User: Which surface of this bacterial NAD(P)H-dependent oxidoreductase does my 92-residue minibinder cover?

Target: MIKIALIVGSTRPQRFADVPARWIAQGAAARPDLRMETLDLRDYALPFYQEPASPLASNGVYTHPAAETWRSKIGEFDGYIATVAEYNHGPTAVMKNALDSAFYEWNRKPIAFVGYGGAGGVRAIEQLRGVAIELQMAPVKAEVNIAMEPFVGMLTQGKTPDDYEHLVKARETMFDQLVWWGNALKAARERLAQAA

Starting binder: SGLRDADDRQFIRILRKLARKSKDPAEKRRGLRVLDEAARARSIAEAIEIVRREVERQGGKDPLLRAILNLLYAYADQEISDLEALDRRFDS

Predicted structure:
């Protein structure tokens, strides 16, 4: 059984991110093959990344207490899901900063994305996939895109993601891929630790 | 006086399209009246405040005004930027 962190990737008051976050957590609760904990970036008060040396040069030692708290926390997990708002064609500043605020703790772990907005978050997710690769993560192919039609339905008609069969199917496919990669990579990390 | 940005004006016109789809005549009249006021605002922030006050005056019980307000916030946050696609969403 793998431990997954659900990172809620925006901090604005009145954010939409709570909708996909609750829905992902509810879906995960029904699965016997993973356990999920929600990590809300509002709760971590991360400063803008400004460590005096890169993680590689500093061997992962961070000087700001909030960054150390975040680093330690995200290190507990075998994989991640991030909700992704798209601001100005790209990811939120807070999501990018959260990824920048650790390095080794991300290594050899899968990540999946749940995007939303008029374009379903696809441009922001594309950029985050490149960031994840550089952090030596395994971004899984399946993603969830809450695009214009369901996004507007949820904003204007009280609908939830469960009202859209294609979203439910996409979520379950994403969970399946996340679990497969999560187990494979967890076994690999454990084998390397035993060889040390 | 009024909204100076062409996209902002187009966005308000799309909201009027949503309001016209209401099956409750009193709800429709109220929504269109409030959107006329919002169209005369000097900014989206003022338009949001105009709608928010009416949502509050109605005790939060007008689903059309709540929908309009939610869309205004999404637009202001740039979570909806393709106005042509939004317009088509309300065509049927």
């Amino acid at each position: 059984m793998i431990k997954i962190a659900l990172i809620v990737g925006s901090t604005r008051p009145q954010r939409f991110a709570d909708v996909p976050a609750r829905w992902i957590a509810q879906g995960a609760a029904a699965r016997p093959d993973l356990r999920m904990e929600t990590l809300d970036l509002r709760d971590y008060a991360l400063p803008f990344y400004q460590e005096p040396a890169s993680p590689l040069a500093s061997n992962g030692v961070y000087t700001h207490p909030a960054a150390e708290t975040w680093r330690s926390k995200i290190g507990e997990f075998d994989g991640y899901i991030a909700t992704v708002a798209e601001y100005n064609h790209g990811p939120t500043a807070v999501m990018k900063n959260a990824l920048d605020s650790a390095f080794y703790e991300w290594n050899r772990k899968p990540i999946a994305f749940v995007g939303y907005g008029g374009a379903g978050g696809v441009r922001a997710i594309e950029q985050l996939r490149g960031v994840a690769i550089e952090l030596q993560m395994a971004p899984v192919k399946a993603e969830v895109n809450i695009a214009m039609e369901p996004f507007v339905g949820m904003l204007t008609q009280g609908k939830t993601p469960d009202d859209y069969e294609h979203l439910v199917k996409a979520r379950e496919t994403m969970f399946d891929q996340l679990v497969w990669w999560g187990n494979a990579l967890k076994a690999a990390r454990e084998r390397l630790a035993q060889a040390a | 006086s009024g909204l100076r940005d062409a996209d902002d004006r187009q966005f308000i016109r799309i909201l009027r399209k949503l309001a016209r789809k209401s099956k409750d005549p009193a709800e429709k009249r109220r929504g269109l009246r409030v959107l006329d006021e919002a169209a005369r605002a000097r900014s989206i922030a003022e338009a949001i405040e105009i709608v928010r006050r009416e949502v509050e005056r109605q005790g939060g019980k007008d689903p059309l005004l709540r929908a309009i307000l939610n869309l205004l916030y999404a637009y202001a946050d740039q979570e909806i930027s393709d106005l042509e696609a939004l317009d088509r969403r309300f065509d049927s």

Expert: It covers a largely nonpolar helical patch of the target, made of Met148, Glu149, Phe151, Val152, Leu155 and Thr156, and reaches nearby loops carrying Arg12 and Gly118. The binder meets this surface with helices 4 and 5 and the loop between them. All structures and binding effects here are computed, and none has been checked by experiment.

User: What does L18F/Q78G do to the binder?

Expert: Leu18, in helix 1, has no stable target contact, and Gln78, in the loop, only grazes the target's Glu86 and Asn88. The pair is predicted to bind better and becomes the working design. Phe18 reaches target Thr156, while Gly78 stays marginal. Binder Glu79 also gains contact with target Tyr87, and binder Arg89 hydrogen-bonds to the backbone of target Glu149. Longer reach and a more flexible loop may both help.

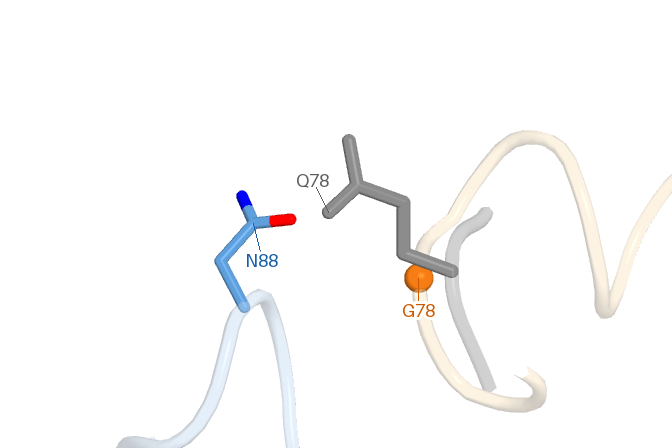
Q78G beside target Asn88, with the old side chain gray, the new one orange and target residues blue. In every panel, a dashed line is a polar contact in that particular model; some don't hold up in repeat predictions, and the text doesn't count them.

User: In helix 4, Asn70 rests on target Leu155 and hydrogen-bonds to its backbone, while Ala74 sits against target Phe151. What about N70S/A74L?

Expert: That is a large predicted loss, so the working design stays. The model finds no reliable placement for this binder. Serine may be too short for the hydrogen bond, and leucine too bulky for alanine's space.

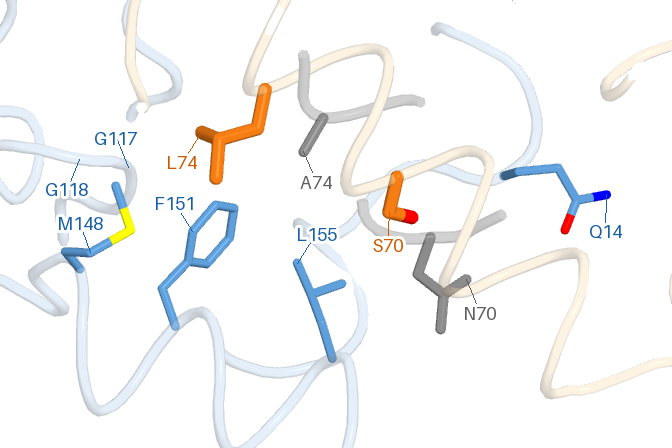
N70S/A74L near target Gln14, Met148, Phe151 and Leu155.

User: And L71H/Y73Q/A74W? These helix 4 residues touch the target's Thr156, Gln14 and Phe151, respectively.

Expert: The design is predicted to bind far worse and is dropped. Its pose is too uncertain to assign contacts. Tryptophan plausibly crowds the interface, and histidine puts polarity where leucine packs, but their effects cannot be separated.

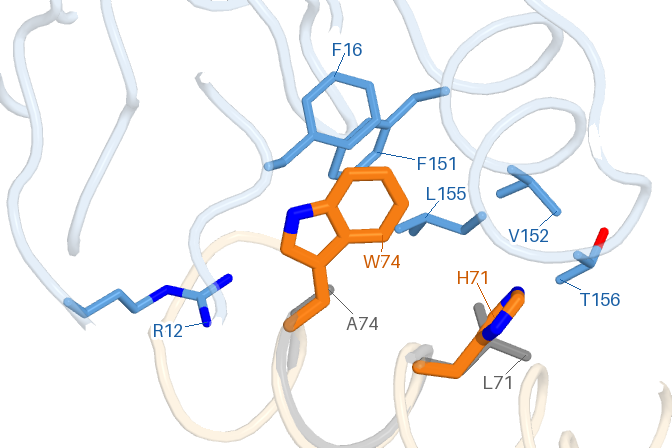
L71H/A74W, overlaid on the earlier pose, near target Phe151, Leu155 and Thr156.

User: How does E79A/F90D fare?

Expert: The loop's Glu79 lies against target Tyr87 and Phe151, with a backbone-to-backbone hydrogen bond to target Gly118. Phe90, in helix 5, covers target Val152. The pair is inferior by the score and is not kept. Ala79 retains the hydrogen bond and Phe151 but loses Tyr87, and Asp90 makes no lasting contact. Reduced packing at either position could explain the result.

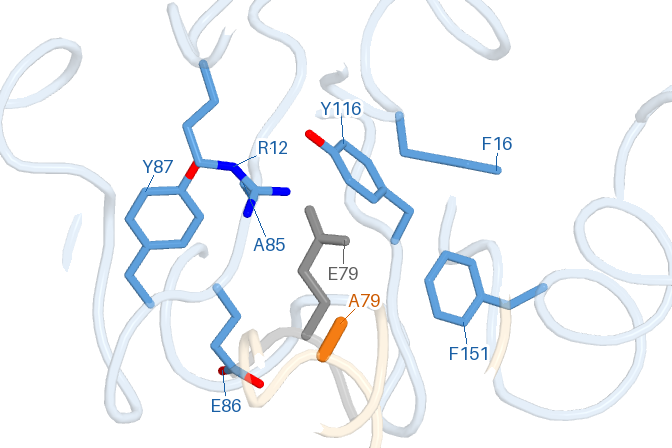
E79A among target Arg12, Tyr87, Tyr116 and Phe151.

User: Ala67, in helix 4, touches target Thr156. Arg89, in helix 5, lies against target Glu149 and Val152, forming a salt bridge with Glu149 as well as the hydrogen bond to its backbone. What happens with A67Q/R89I?

Expert: The pair is predicted to weaken binding and is set aside. Gln67 hydrogen-bonds to the backbone of Thr156, Ile89 meets target Met148, Glu149 and Val152, and binder Ile80 picks up Met148. These additions apparently fail to offset some cost, perhaps arginine's lost polar bonds or an awkward fit of either newcomer.

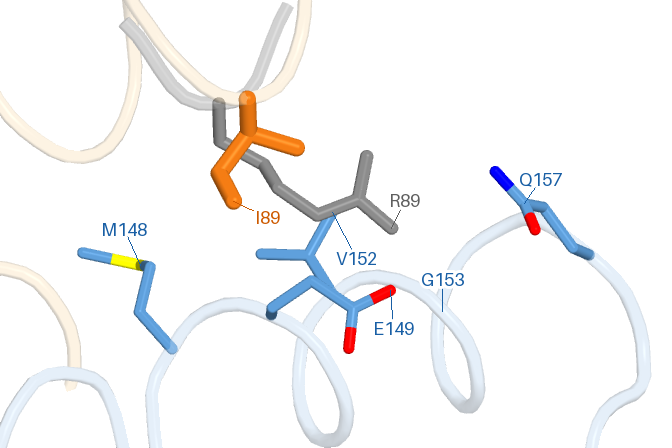
R89I beside target Met148, Glu149 and Val152.

User: What if Y73V alone replaces the ring resting on target Gln14?

Expert: Predicted binding is about the same, and the working design keeps Tyr73. Valine has no persistent target contact, and binder Arg89 loses its hydrogen bond to the target backbone. Neither interaction seems to contribute much.

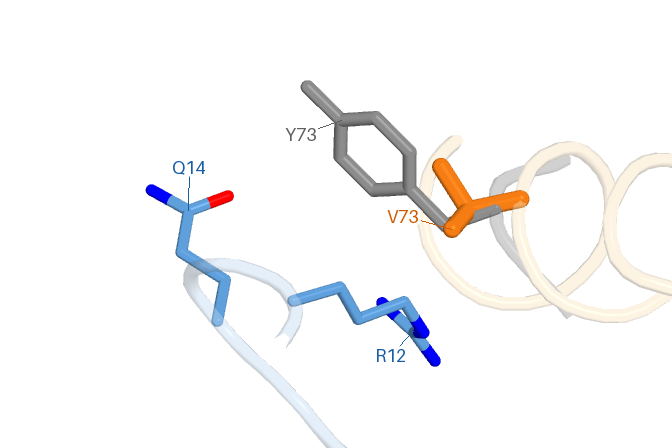
Y73V near target Arg12 and Gln14.

User: Gly78 only skims the target's Glu86 and Asn88. What does G78Y do?

Expert: It is predicted to bind worse, so glycine stays. Tyr78 settles against Asn88, but neighboring Glu79 loses its contact with target Tyr87. Glycine permits backbone angles that other residues resist, so a large side chain here may shift the loop unfavorably.

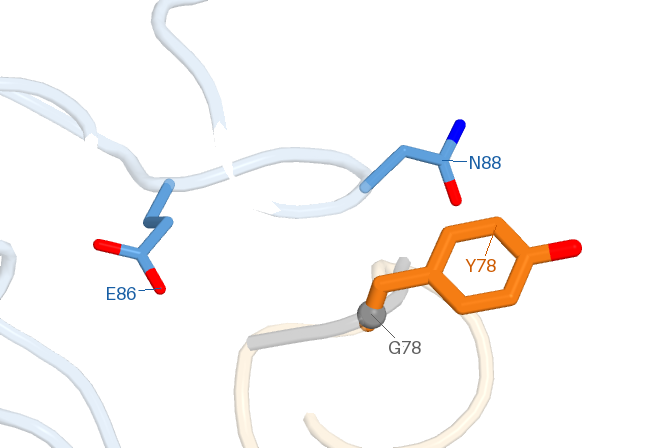
G78Y beside target Glu86 and Asn88.

User: What about I80A/L86V/R89Y?

Expert: The loop's Ile80 touches target Phe151, Leu86 in helix 5 touches target Met148, and Arg89 engages target Glu149 and Val152. The design is far inferior by the score and is discarded. No dependable bound arrangement emerges. Shortening two hydrophobic side chains while removing a salt bridge probably strips too much support from this end of the interface.

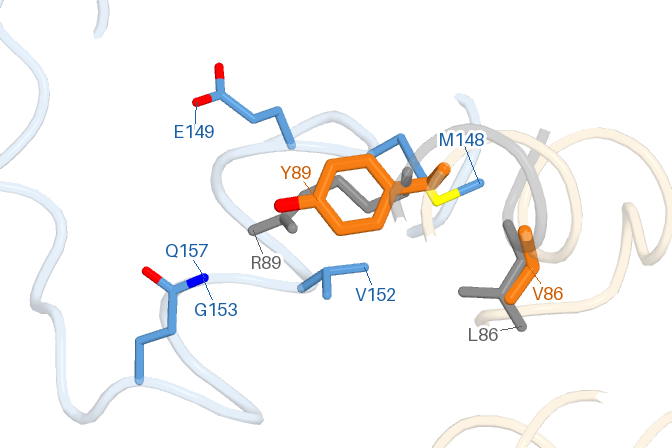
L86V/R89Y near target Met148, Glu149 and Val152.

User: And E79K/I80T/L86F? Between them, the original residues contact the target's Tyr87, Gly118, Phe151 and Met148.

Expert: These mutations are predicted to weaken binding greatly, and none is kept. Without a trustworthy pose, reasons are tentative. Lysine brings positive charge near target Arg12, threonine makes a nonpolar contact more polar, and phenylalanine may not fit against Met148.

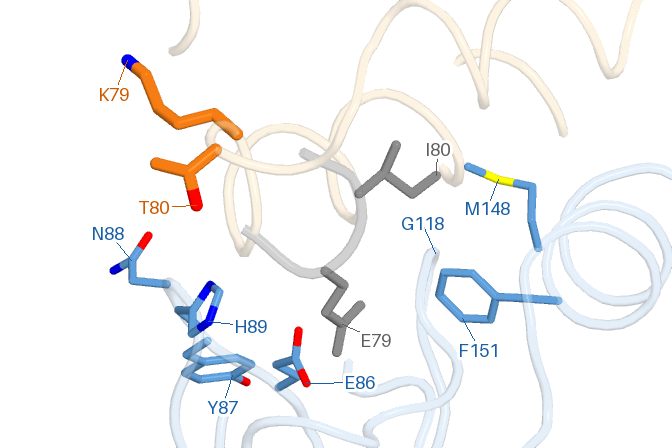
E79K/I80T, overlaid on the earlier pose, near target Tyr87, Gly118, Met148 and Phe151.

User: Asp77, in helix 4, lies against target Arg12 and Tyr87 and forms a salt bridge with that arginine. What does D77A do?

Expert: It brings a predicted gain and joins the working design. Ala77 still touches both residues, and binder Glu79 now forms a salt bridge with Arg12. Two nearby acids may have been redundant, and alanine may avoid the cost of pulling water away from a carboxylate. A salt bridge need not be a net benefit.

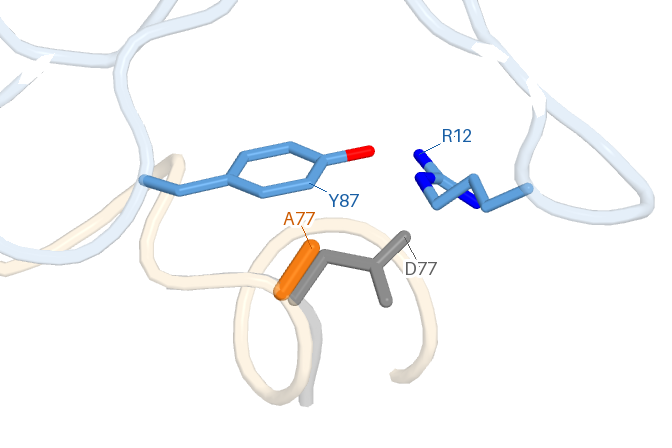
D77A beside target Arg12 and Tyr87.

User: How about F18L/Y73Q/E79Q? Phe18 touches target Thr156, Tyr73 touches target Gln14, and Glu79 has that salt bridge alongside its other contacts.

Expert: The combination is predicted to bind worse and is left behind. Leu18 loses Thr156, Gln73 scarcely reaches Gln14, and Gln79 keeps its packing and backbone bond without the salt bridge. Binder Gly78 gains a backbone hydrogen bond with target Asn88, but binder Ala77 loses target Arg12, and binder Arg89 its hydrogen bond. The result fits a useful role for Phe18 without isolating it.

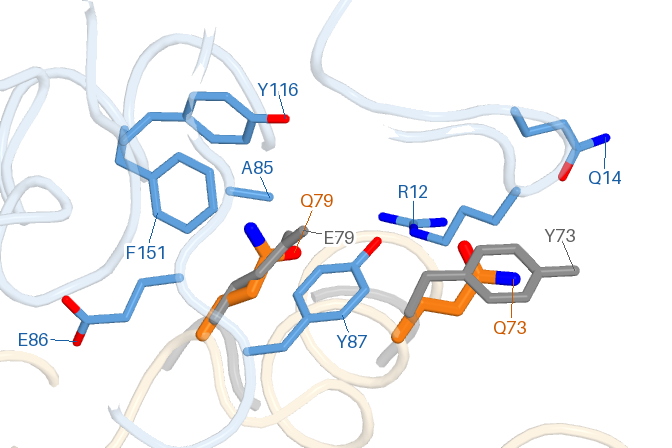
Y73Q/E79Q among target Arg12, Gln14, Tyr87 and Phe151.

User: What comes of F11M/S81D/R89L?

Expert: Phe11, in helix 1, has no regular target contact, the loop's Ser81 brushes target Arg123, and Arg89 holds target Glu149 and Val152. This design is superior by the score and becomes the working design. Met11 remains out of contact, Asp81 forms a salt bridge with Arg123, and Leu89 lies across target Met148, Glu149 and Val152. Binder Leu71 also gains Val152, and binder Ile80 gains Met148. The new charge pair and broader nonpolar packing are both plausible contributors, though their shares are unknown.

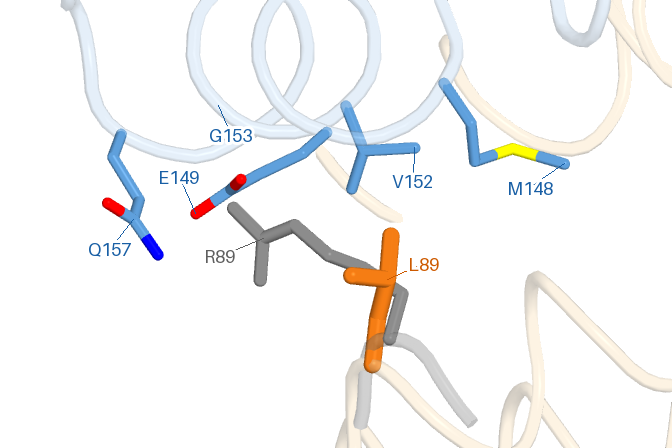
R89L beside target Met148, Glu149 and Val152.

User: Ile80 now sits against target Met148 and Phe151. Does I80L matter?

Expert: The two designs are about level by the score, so Ile80 remains. Leucine touches the same partners, suggesting that this position accepts either branching pattern in a hydrophobic side chain of this size.

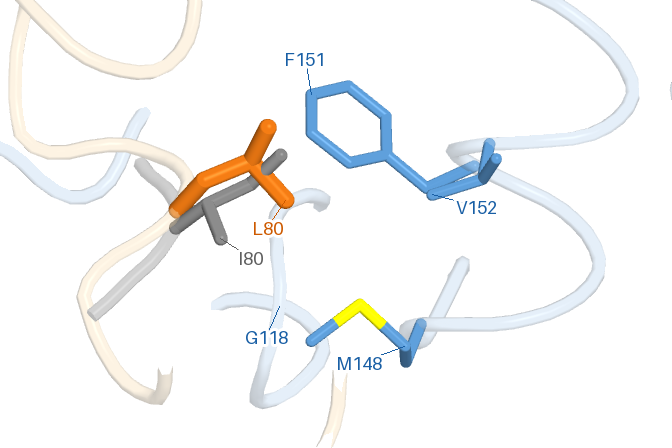
I80L near target Gly118, Met148, Phe151 and Val152.

User: And A74F/A77L/L86M? Ala74 faces target Phe151, Ala77 faces target Arg12 and Tyr87, and Leu86 faces target Met148.

Expert: The predicted loss is large, and the working design stands. Phe74 contacts target Arg12, Phe16, Phe151 and Leu155, Leu77 adds a backbone hydrogen bond with target Asn88, and Met86 keeps Met148. However, binder Asn70 loses its hold on Leu155, and binder Tyr73 leaves target Gln14. The added bulk probably levers helix 4 out of position, which would fit the other designs that enlarge Ala74.

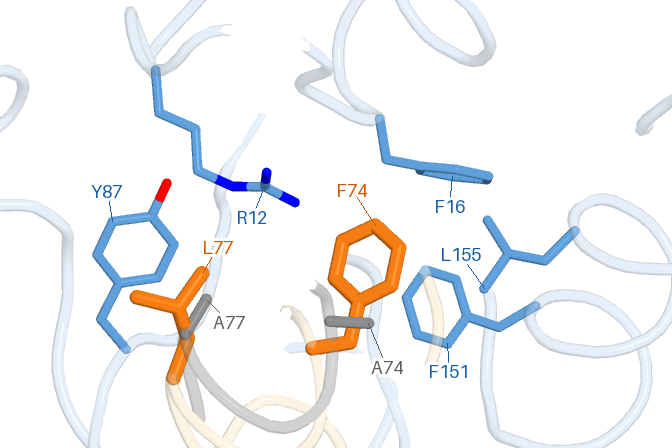
A74F/A77L among target Arg12, Phe16, Tyr87, Phe151 and Leu155.

User: In the loop, Gly78 lightly touches target Glu86 and Asn88, and Asp82 just reaches target Met148. What about G78K/D82T?

Expert: The pair is predicted to weaken binding and is not adopted. Both new residues remain marginal, and lysine forms no salt bridge with Glu86. Binder Ala77 loses target Tyr87, and binder Ile80 loses target Phe151. As with tyrosine, replacing glycine may distort the loop, though Thr82 could also contribute.

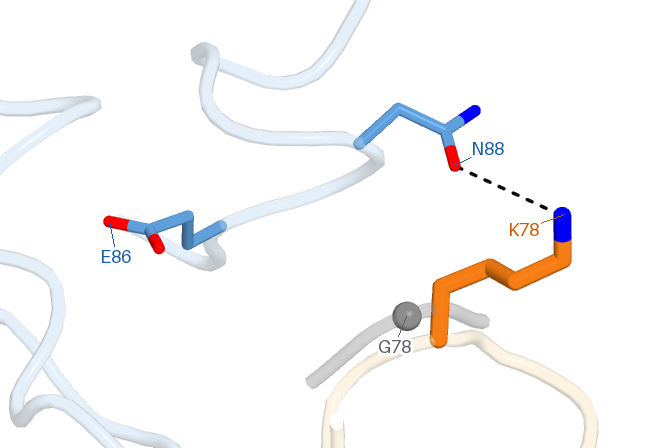
G78K beside target Glu86 and Asn88.

User: What does N70Y/I80L do, given Asn70's hydrogen bond to target Leu155 and Ile80's contacts with target Met148 and Phe151?

Expert: It is inferior by the score, so neither mutation is kept. Tyr70 loses the hydrogen bond and only grazes target Gln14 and Leu155, while Leu80 keeps both partners. Because I80L alone is roughly neutral, replacing Asn70 is the likely cause.

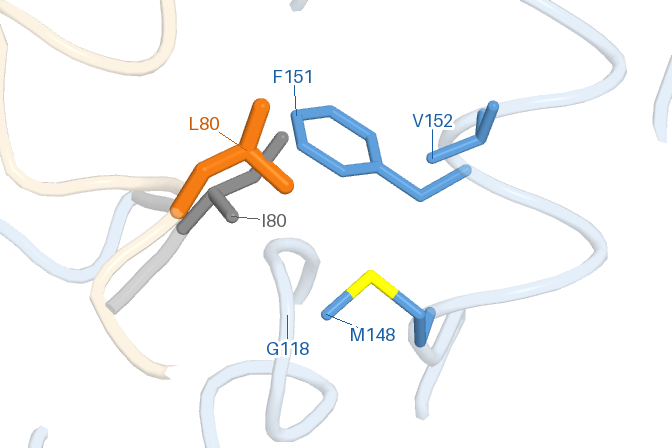
I80L with target Met148, Phe151 and Val152.

User: And E79Q by itself? Glu79 pairs with target Arg12 and contacts target Tyr87, Phe151 and Gly118.

Expert: Predicted binding is essentially unchanged, and Glu79 stays. Glutamine gives up the salt bridge but preserves the packing and backbone bond, while binder Gly78 gains a backbone hydrogen bond with target Asn88. Either the charge matters little or the new bond compensates. This also suggests that the loss with F18L/Y73Q/E79Q involves its other mutations.

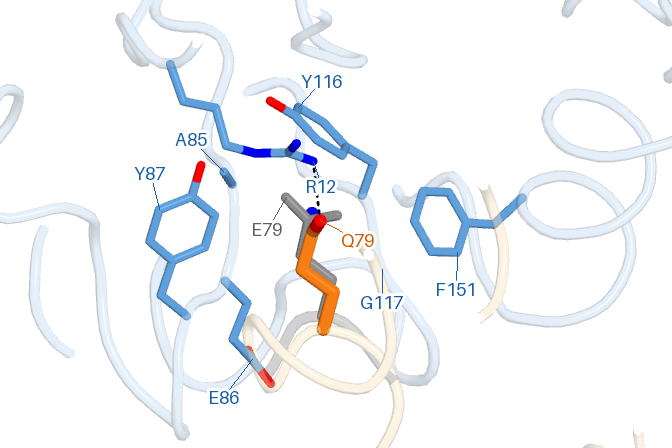
E79Q among target Arg12, Tyr87 and Phe151.

User: Which design is best overall?

Expert: The working design carrying F11M/L18F/D77A/Q78G/S81D/R89L. It is predicted to bind far better than the starting binder, and its interface is modeled with confidence.

Final binder: SGLRDADDRQMIRILRKFARKSKDPAEKRRGLRVLDEAARARSIAEAIEIVRREVERQGGKDPLLRAILNLLYAYAAGEIDDLEALDRLFDS

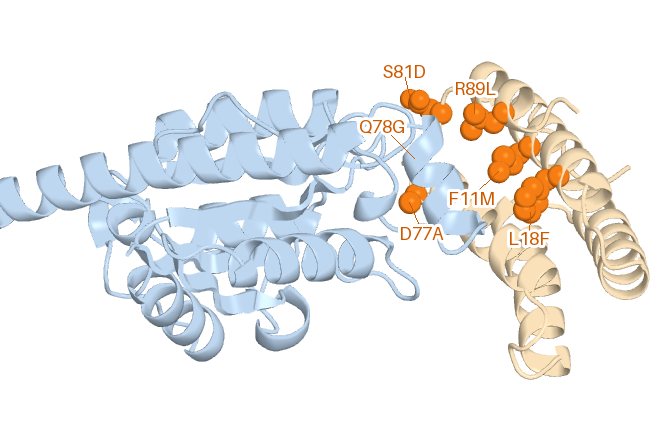
The whole final complex, with the target pale blue, the binder pale orange and side chains that differ from the start as orange spheres.

User: What does this target want from a binder?

Expert: The predictions favor nonpolar coverage of its helical patch. Binder Phe18, Ala67 and Leu71 meet target Thr156, binder Ala74 and Ile80 meet target Phe151, and binder Leu86, Leu89 and Phe90 cover target Met148 and Val152. The favored polar contacts join binder Asn70 to the backbone of target Leu155, the backbone of binder residue 79 to target Gly118, and binder Asp81 to target Arg123.

Within the binder, they favor small residues at 74, 77 and 78, while tolerating valine at 73, glutamine at 79 and leucine at 80. They disfavor replacing Asn70, adding bulk at 74 or 78, and making 80 or 90 smaller or polar, although much of that evidence comes from combined mutations. Above all, they argue against gaining a new contact by displacing the ones around it.